Design review of a minibinder against ribose-5-phosphate isomerase B

The target was ribose-5-phosphate isomerase B: MRVHVGSDHAGLELKDHLLAWLADHGFEGVDHGPFAYDALDDYPVFCLRAAEAVATERAEGRDSLGVVVGGSGNGEQIAANKVRGVRCALAWSEETARLARQHNDATVVSVGGRLHPLEDMTRFVEVFLAEPFSGDERHVRRIEQLATYETGGGLPPLPASARPPAEQG

The starting binder was: NREREFLIEELEEFLKYLEENKDMMTPDEAYYRFNRFLMRVAPYLPEEEEEELDRILYASFYEGGYDIELFLEAFKRFVERLAR

Computed backbone of the complex, before any changes:
Amino acid sequence: MRVHVGSDHAGLELKDHLLAWLADHGFEGVDHGPFAYDALDDYPVFCLRAAEAVATERAEGRDSLGVVVGGSGNGEQIAANKVRGVRCALAWSEETARLARQHNDATVVSVGGRLHPLEDMTRFVEVFLAEPFSGDERHVRRIEQLATYETGGGLPPLPASARPPAEQG
Amino acid sequence: NREREFLIEELEEFLKYLEENKDMMTPDEAYYRFNRFLMRVAPYLPEEEEEELDRILYASFYEGGYDIELFLEAFKRFVERLAR
């Protein structure tokens, strides 16, 4: 499996550690930068590249995943989610990493590189990469609603339980 | 002002904490604790000072072989400069 990795200066150590870890564990890691320390670098430069690579390869039928890393992981998650077709989840535990795959079929995981010990963050990524999507119909349906909205198909209709009597969707 | 005084107190207290506990931490623990501290104080730091702390962290740990004494020397000078 190919794994695309991007960060900013705050995530640089985890990114480099993960690339080595990926090679040691039979993954093909792809480094989207940064390639040298720069306290002034901007996370969208690198994280959008990683996320685009995932989206492109998955659209071609490849089994690619991605990892983006920053200080908190918030900006990187936001950036990755701007790429059409990408679902980027923030992981701050083994459980959130597992559910990102199992329930949400997330294709990119964001990790807050300043918020956890290096070993814990590596474990969140390990769990994310190993967990399959459940394929449960309810999760597929919700993912399709997001995809429809993203491609210009508009809002999903309100369910009957939430519809006021006079509203027409 | 009061925000600056609070920031200086936080920096001085964290420096004291690290100096008092350095022999009881691995370099990885020190790195993690400083990263958490940086996240906590970053909203109160001018951008150029946040950049400088990040450079100290990079130079002392990632590039510098996780040398807590090198970090403490640099961090102490940073705190003293800001407290002037």

All structures and outcomes here were computed from predicted models of the interface, and none was measured.

The first mutant changed the binder's Asp54 to Ser. This helix 3 aspartate had hydrogen-bonded to target Tyr37 and formed a salt bridge with target Arg114. The model suggested that the change severely hindered recognition, and it gave no reliable pose. Asp54 was this design's only salt-bridge partner for Arg114, so leaving that charge unpaired was probably costly.

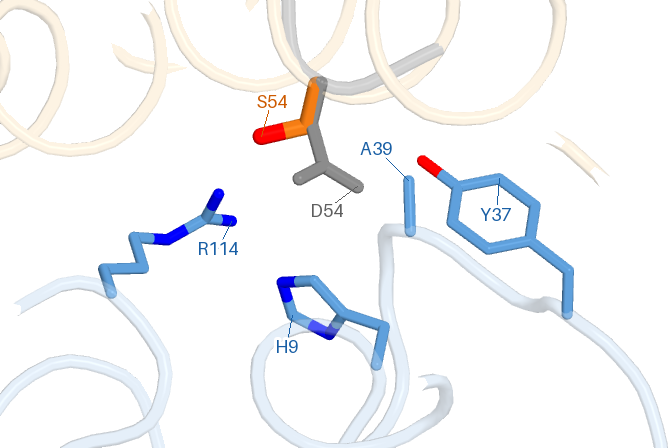
Asp54 to Ser, overlaid on the earlier pose near target His9, Tyr37, Ala39 and Arg114, with the old side chain gray, the new one orange and target residues blue. Throughout, dashed lines are the polar contacts of just the one model drawn; the text follows the consensus of the predictions, so the two can differ.

Next, Leu57 to Asp replaced a helix 3 residue that only grazed target Arg114. The predicted call was sharply reduced binding. The complex could not be placed with confidence, and so faint an original contact did not explain the loss.

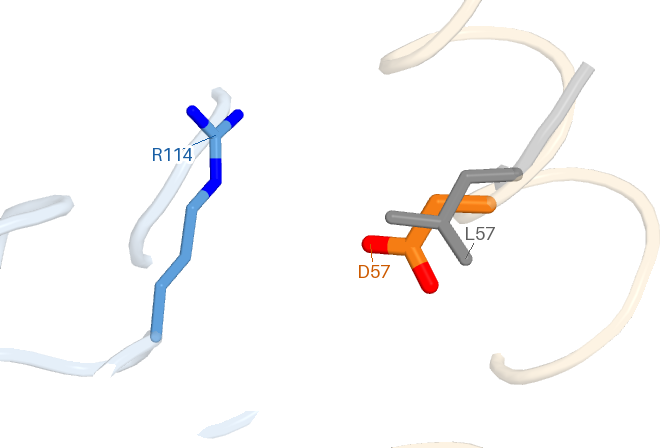
Leu57 to Asp beside target Arg114.

Asn35 to Ser, in helix 2, came with Tyr66 to Asn, in a loop. The old residues had hydrogen-bonded to and rested against target Arg114 and Glu13, respectively. I read the prediction as a loss for binding. No dependable pose emerged, and either shortened side chain could have been responsible.

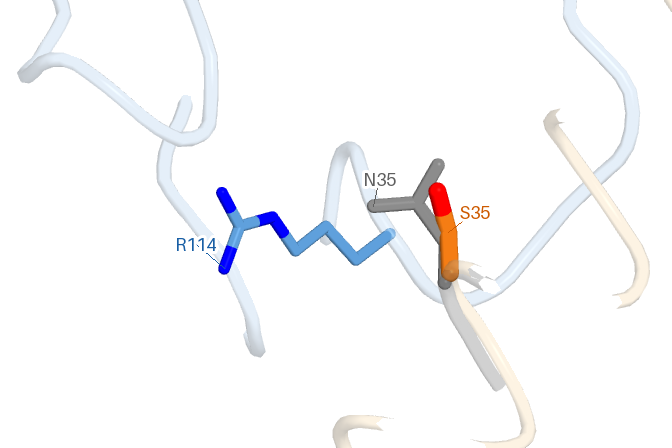
Asn35 to Ser beside target Arg114.

Another mutant combined Asp54 to Tyr, at the partner of target Tyr37 and Arg114, with Tyr62 to Thr. Tyr62, in helix 3, had lain against target Leu12 and Glu13 and hydrogen-bonded to Asp16. The pair rendered the binder far less potent in the model, with no settled pose. Giving up a salt bridge and an aromatic contact together may have loosened two parts of the site.

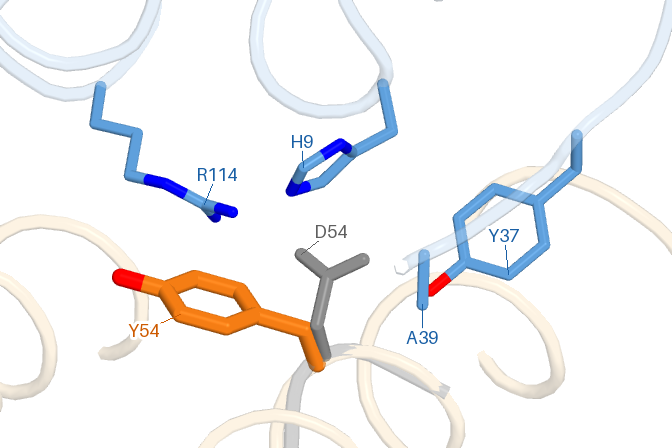
Asp54 to Tyr, overlaid on the earlier pose near target His9, Tyr37, Ala39 and Arg114.

Tyr32 to Leu altered a helix 2 residue that sat against the target loop of Leu115, His116 and Pro117. Relative to the working design, it strengthened the predicted association and was carried forward. Leucine kept the same neighbors, suggesting that a compact hydrophobic side chain suited this patch. Elsewhere, binder Tyr62 gained packing against target Asp16, while binder Tyr31 lost its packing against Glu13.

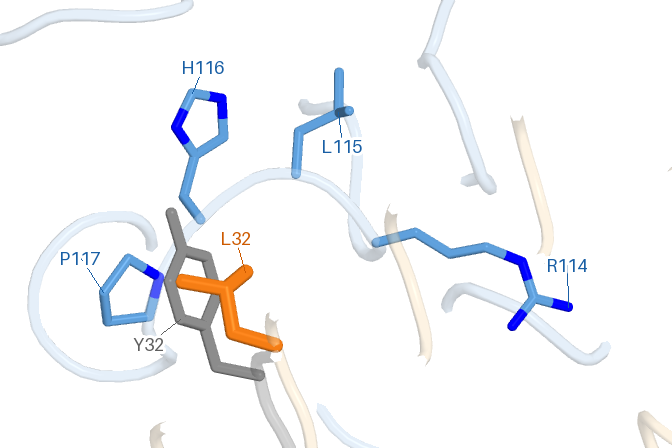
Tyr32 to Leu among target Arg114, Leu115, His116 and Pro117.

Asn35 to Tyr, Met39 to Trp and Asp54 to Glu were then made together. All three old residues touched target Arg114. Asp54 also held target Tyr37, and Met39, in helix 2, lay against target Gly71, Ser72 and Leu115. The model suggested that recognition was badly hindered and offered no trustworthy pose. Three larger side chains may have crowded Arg114, even with the negative charge preserved.

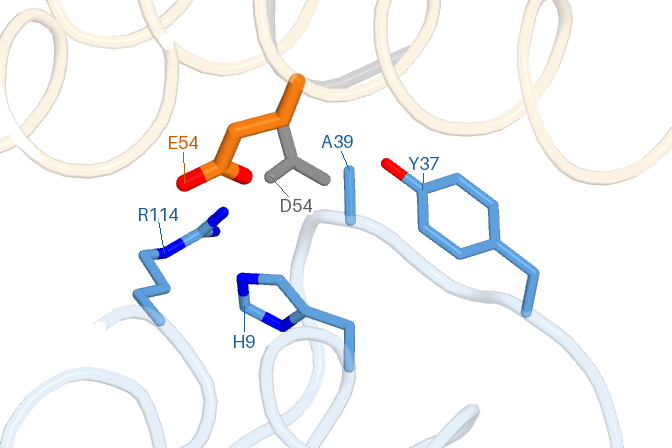
Asp54 to Glu, overlaid on the earlier pose near target His9, Tyr37, Ala39 and Arg114.

Glu51 to Asp shortened a helix 3 side chain that leaned on target Leu40. Here the predicted call was reduced binding. Aspartate scarcely reached target Ala39 and Leu40, and probably presented charge where a nonpolar surface fitted better.

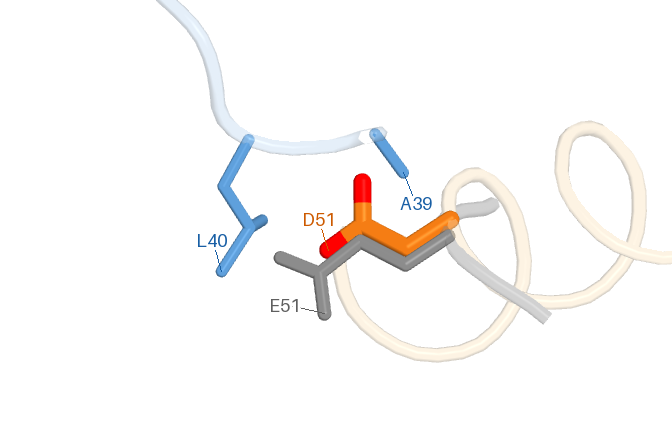
Glu51 to Asp near target Ala39 and Leu40.

Tyr31 to Lys and Asn35 to Gly, both in helix 2, replaced hydrogen-bond partners of target Glu13 and Arg114, respectively. As modelled, this was a loss for binding. Lys31 formed a salt bridge with Glu13, but binder Tyr66 lost its hold on that residue, and Gly35 hardly met Arg114. In this setting the new ion pair apparently did not repay those losses.

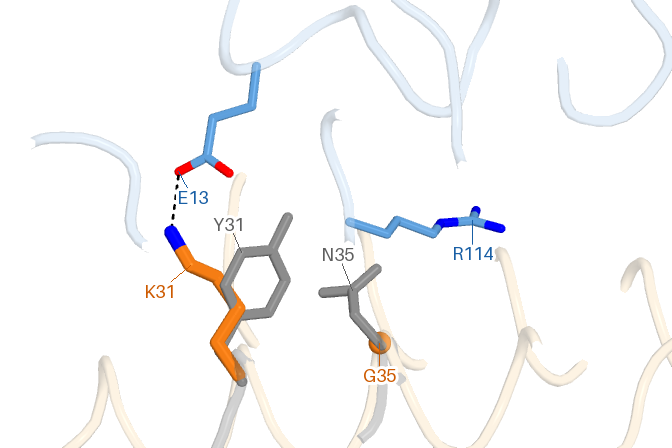
Tyr31 to Lys and Asn35 to Gly with target Glu13 and Arg114.

Tyr31 to Lys and Asn35 to Gly were tried again with Leu57 to His, at the position that brushed target Arg114. These changes made the binder less potent than the working design in the prediction. The Lys31 salt bridge reappeared, and binder Tyr66 again lost its packing on target Glu13. Both Gly35 and His57 made only marginal contact with Arg114, so histidine seemed to offer no substitute for the asparagine's hydrogen bond.

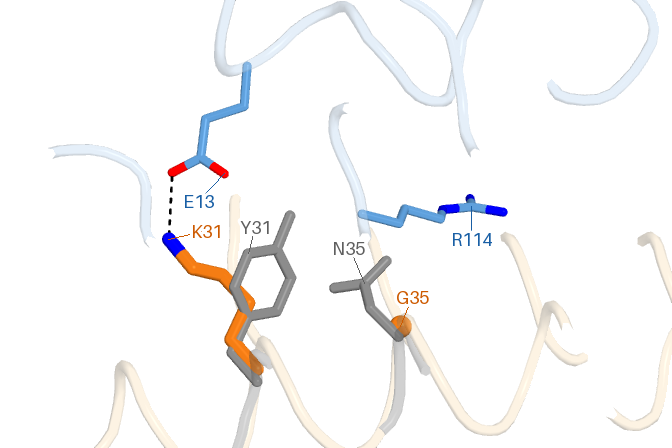
Tyr31 to Lys and Asn35 to Gly, shown with target Glu13 and Arg114.

The next mutant joined Asn35 to Gly, Glu51 to Ala and Leu57 to Glu. Asn35 had hydrogen-bonded to target Arg114, Leu57 had skimmed it, and Glu51 had rested on target Leu40. The set strengthened the computed association and became the working design. Glu57 formed a salt bridge with Arg114, which Gly35 hardly touched, and Ala51 kept the Leu40 contact. Binder Leu38 and Glu47 gained packing on Arg114 and Leu40, respectively. Binder Tyr31 moved its hydrogen bond from target Glu13 to the Gly113 backbone, and binder Asp54 lost a hydrogen bond to target Tyr37. Glutamate may have reached Arg114 better than aspartate could from position 57, but no change was tested alone.

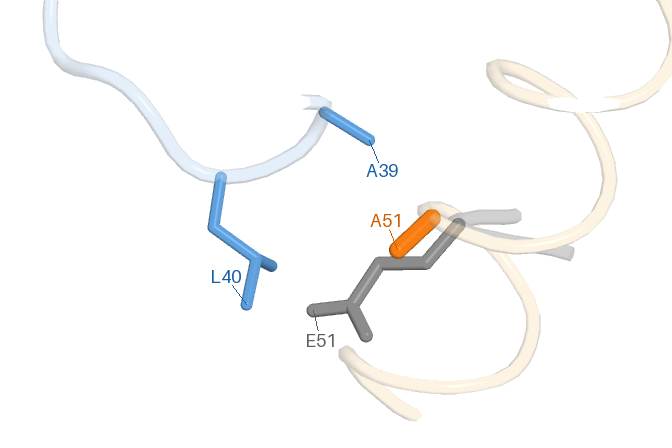
Glu51 to Ala near target Ala39 and Leu40.

Leu38 to Met changed the helix 2 residue now resting on target Arg114. The model suggested that it hindered recognition. Met38 kept that contact, but neighboring Met39 lost its contacts with target Gly71, Ser72 and Arg114. The longer side chain may have displaced its neighbor.

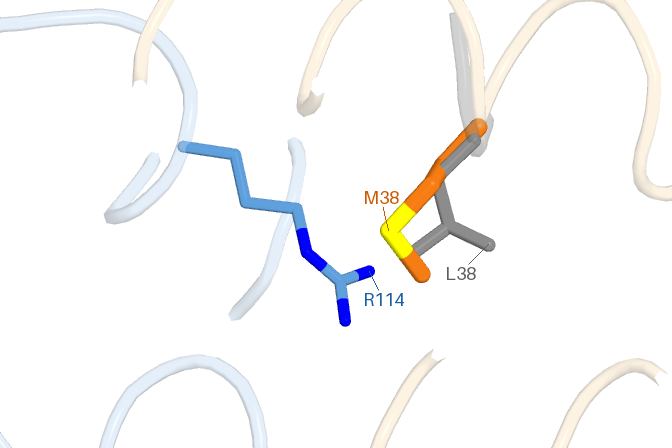
Leu38 to Met beside target Arg114.

Leu38 to Ile, Arg55 to Gln and Tyr62 to Trp followed as a set. Leu38 touched target Arg114, and Tyr62 covered target Leu12, Glu13 and Asp16. Arg55, in helix 3, lay on target Ala39 and shared a backbone hydrogen bond with Tyr37. The predicted call was weaker binding. Ile38 and Gln55 kept their contacts, but Trp62 settled against target Glu13 and Leu14 without the Asp16 hydrogen bond. Binder Tyr58 gained contact with Glu13 as Tyr66 let go of it. That rearrangement was a plausible cause, though not an isolated one.

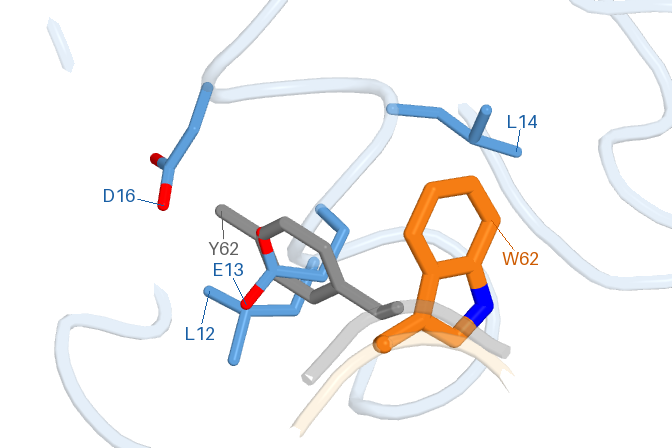
Tyr62 to Trp among target Leu12, Glu13, Leu14 and Asp16.

Tyr31 to Lys was then paired with Asp54 to Ser. By now Tyr31 hydrogen-bonded to the target's Gly113 backbone, while Asp54 contacted target His9 and Tyr37 and was salt-bridged to Arg114. I read the prediction as a gain for binding, and both changes were kept in the working design. Lys31 only grazed target Glu13 and Gly113. Ser54 retained the backbone hydrogen bond with Tyr37 and hydrogen-bonded to Arg114, against which binder Glu57 now also packed. Serine had fared very poorly here in the starting binder, so Glu57 had probably made the aspartate's charge dispensable. The separate shares of the two changes remained unknown.

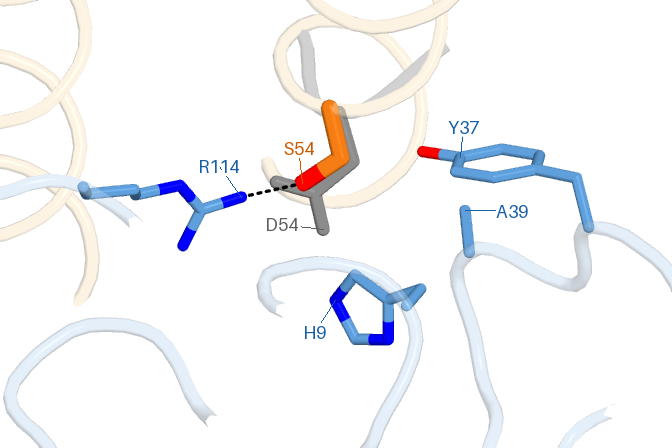
Asp54 to Ser among target His9, Tyr37, Ala39 and Arg114.

Arg36 to Leu, Glu57 to Ser and Tyr58 to Asp were combined next. Arg36, in helix 2, had lain on target Leu115 and hydrogen-bonded to its backbone. Glu57 had paired with target Arg114, and Tyr58 had rested on target Tyr37. The changes left the binder far less potent in the model, without a credible pose. Losing the remaining salt bridge to Arg114 may have mattered, but two other anchors went with it.

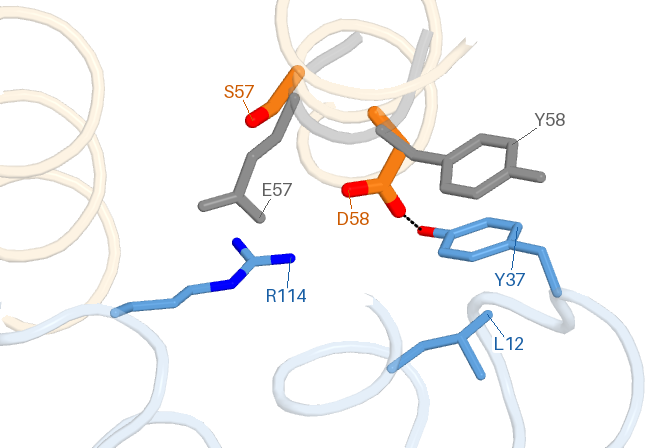
Tyr58 to Asp and Glu57 to Ser near target Leu12, Tyr37 and Arg114.

Met39 to Leu altered the residue nestled among target Gly71, Ser72, Arg114 and Leu115. Against the working design, it weakened the predicted association. Leucine no longer reached Ser72. Binder Glu57 and Tyr62 lost packing on target Arg114 and Asp16, respectively, and binder Tyr66 lost its hydrogen bond to Glu13. Methionine's slender, flexible chain probably fitted this recess better than a branched one.

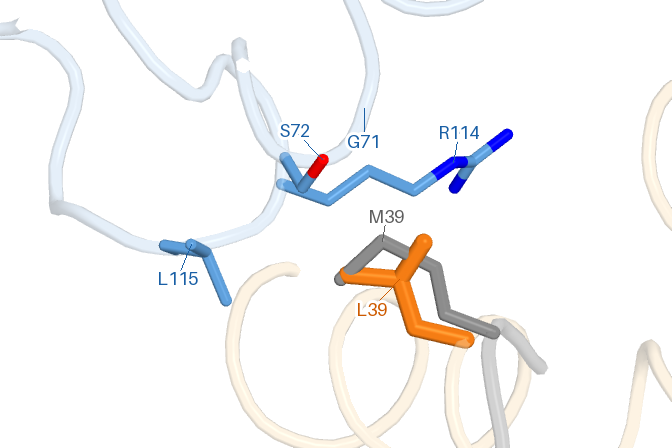
Met39 to Leu among target Gly71, Ser72, Arg114 and Leu115.

Arg55 to Glu, Tyr58 to Phe and Tyr62 to His changed the helix 3 face touching target Ala39, Tyr37 and the patch of Leu12, Glu13 and Asp16. The model suggested that recognition was strongly hindered. Phe58 still met Tyr37, and Glu55 still met Ala39 but lost the backbone hydrogen bond. His62 reached only Glu13, from which binder Tyr66 detached. Poorer coverage of that target helix was a likely contributor, though the changes could not be separated.

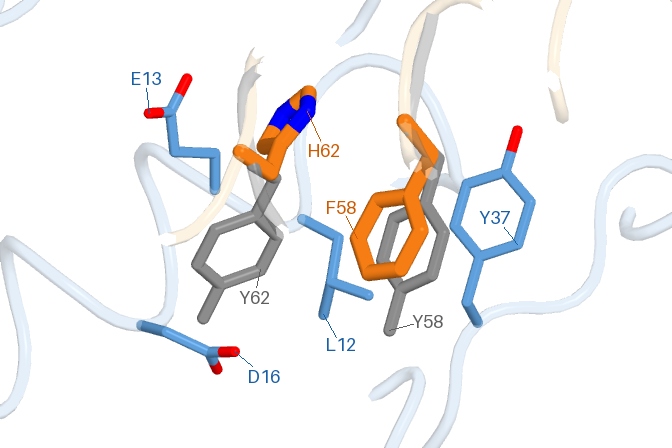
Tyr62 to His and Tyr58 to Phe near target Leu12, Glu13, Asp16 and Tyr37.

The best design carried Tyr31 to Lys, Tyr32 to Leu, Asn35 to Gly, Glu51 to Ala, Asp54 to Ser and Leu57 to Glu. It was predicted to bind far better than the start, with a confidently modelled interface.

Its sequence was: NREREFLIEELEEFLKYLEENKDMMTPDEAKLRFGRFLMRVAPYLPEEEEAELSRIEYASFYEGGYDIELFLEAFKRFVERLAR

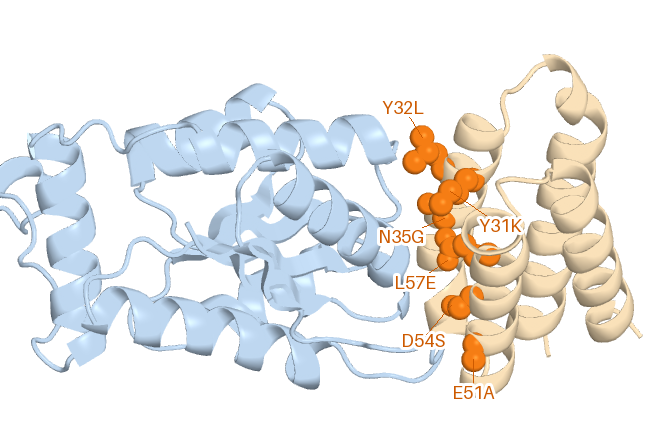
The final complex, with the target pale blue, the binder pale orange and side chains that differ from the start as orange spheres.

Overall, the predictions favored a binder that surrounded target Arg114, with Glu57 supplying charge, Ser54 a hydrogen bond, and Leu38 and Met39 nonpolar packing. They favored leucine at binder position 32 against the target's Leu115 to Pro117 loop, and accepted a small nonpolar residue at 51 against target Leu40. The best design also kept Arg36 on target Leu115, Arg55 and Tyr58 around target Tyr37 and Ala39, and Tyr62 and Tyr66 on the target helix bearing Glu13 and Asp16. Those residues were only ever changed in combinations, so their individual importance was less certain. The predictions disfavored leaving Arg114 without an acidic partner, aspartate at 51 or 57, methionine at 38, leucine at 39, and combinations that enlarged the residues around Arg114 or pulled Tyr62 and Tyr66 off the target.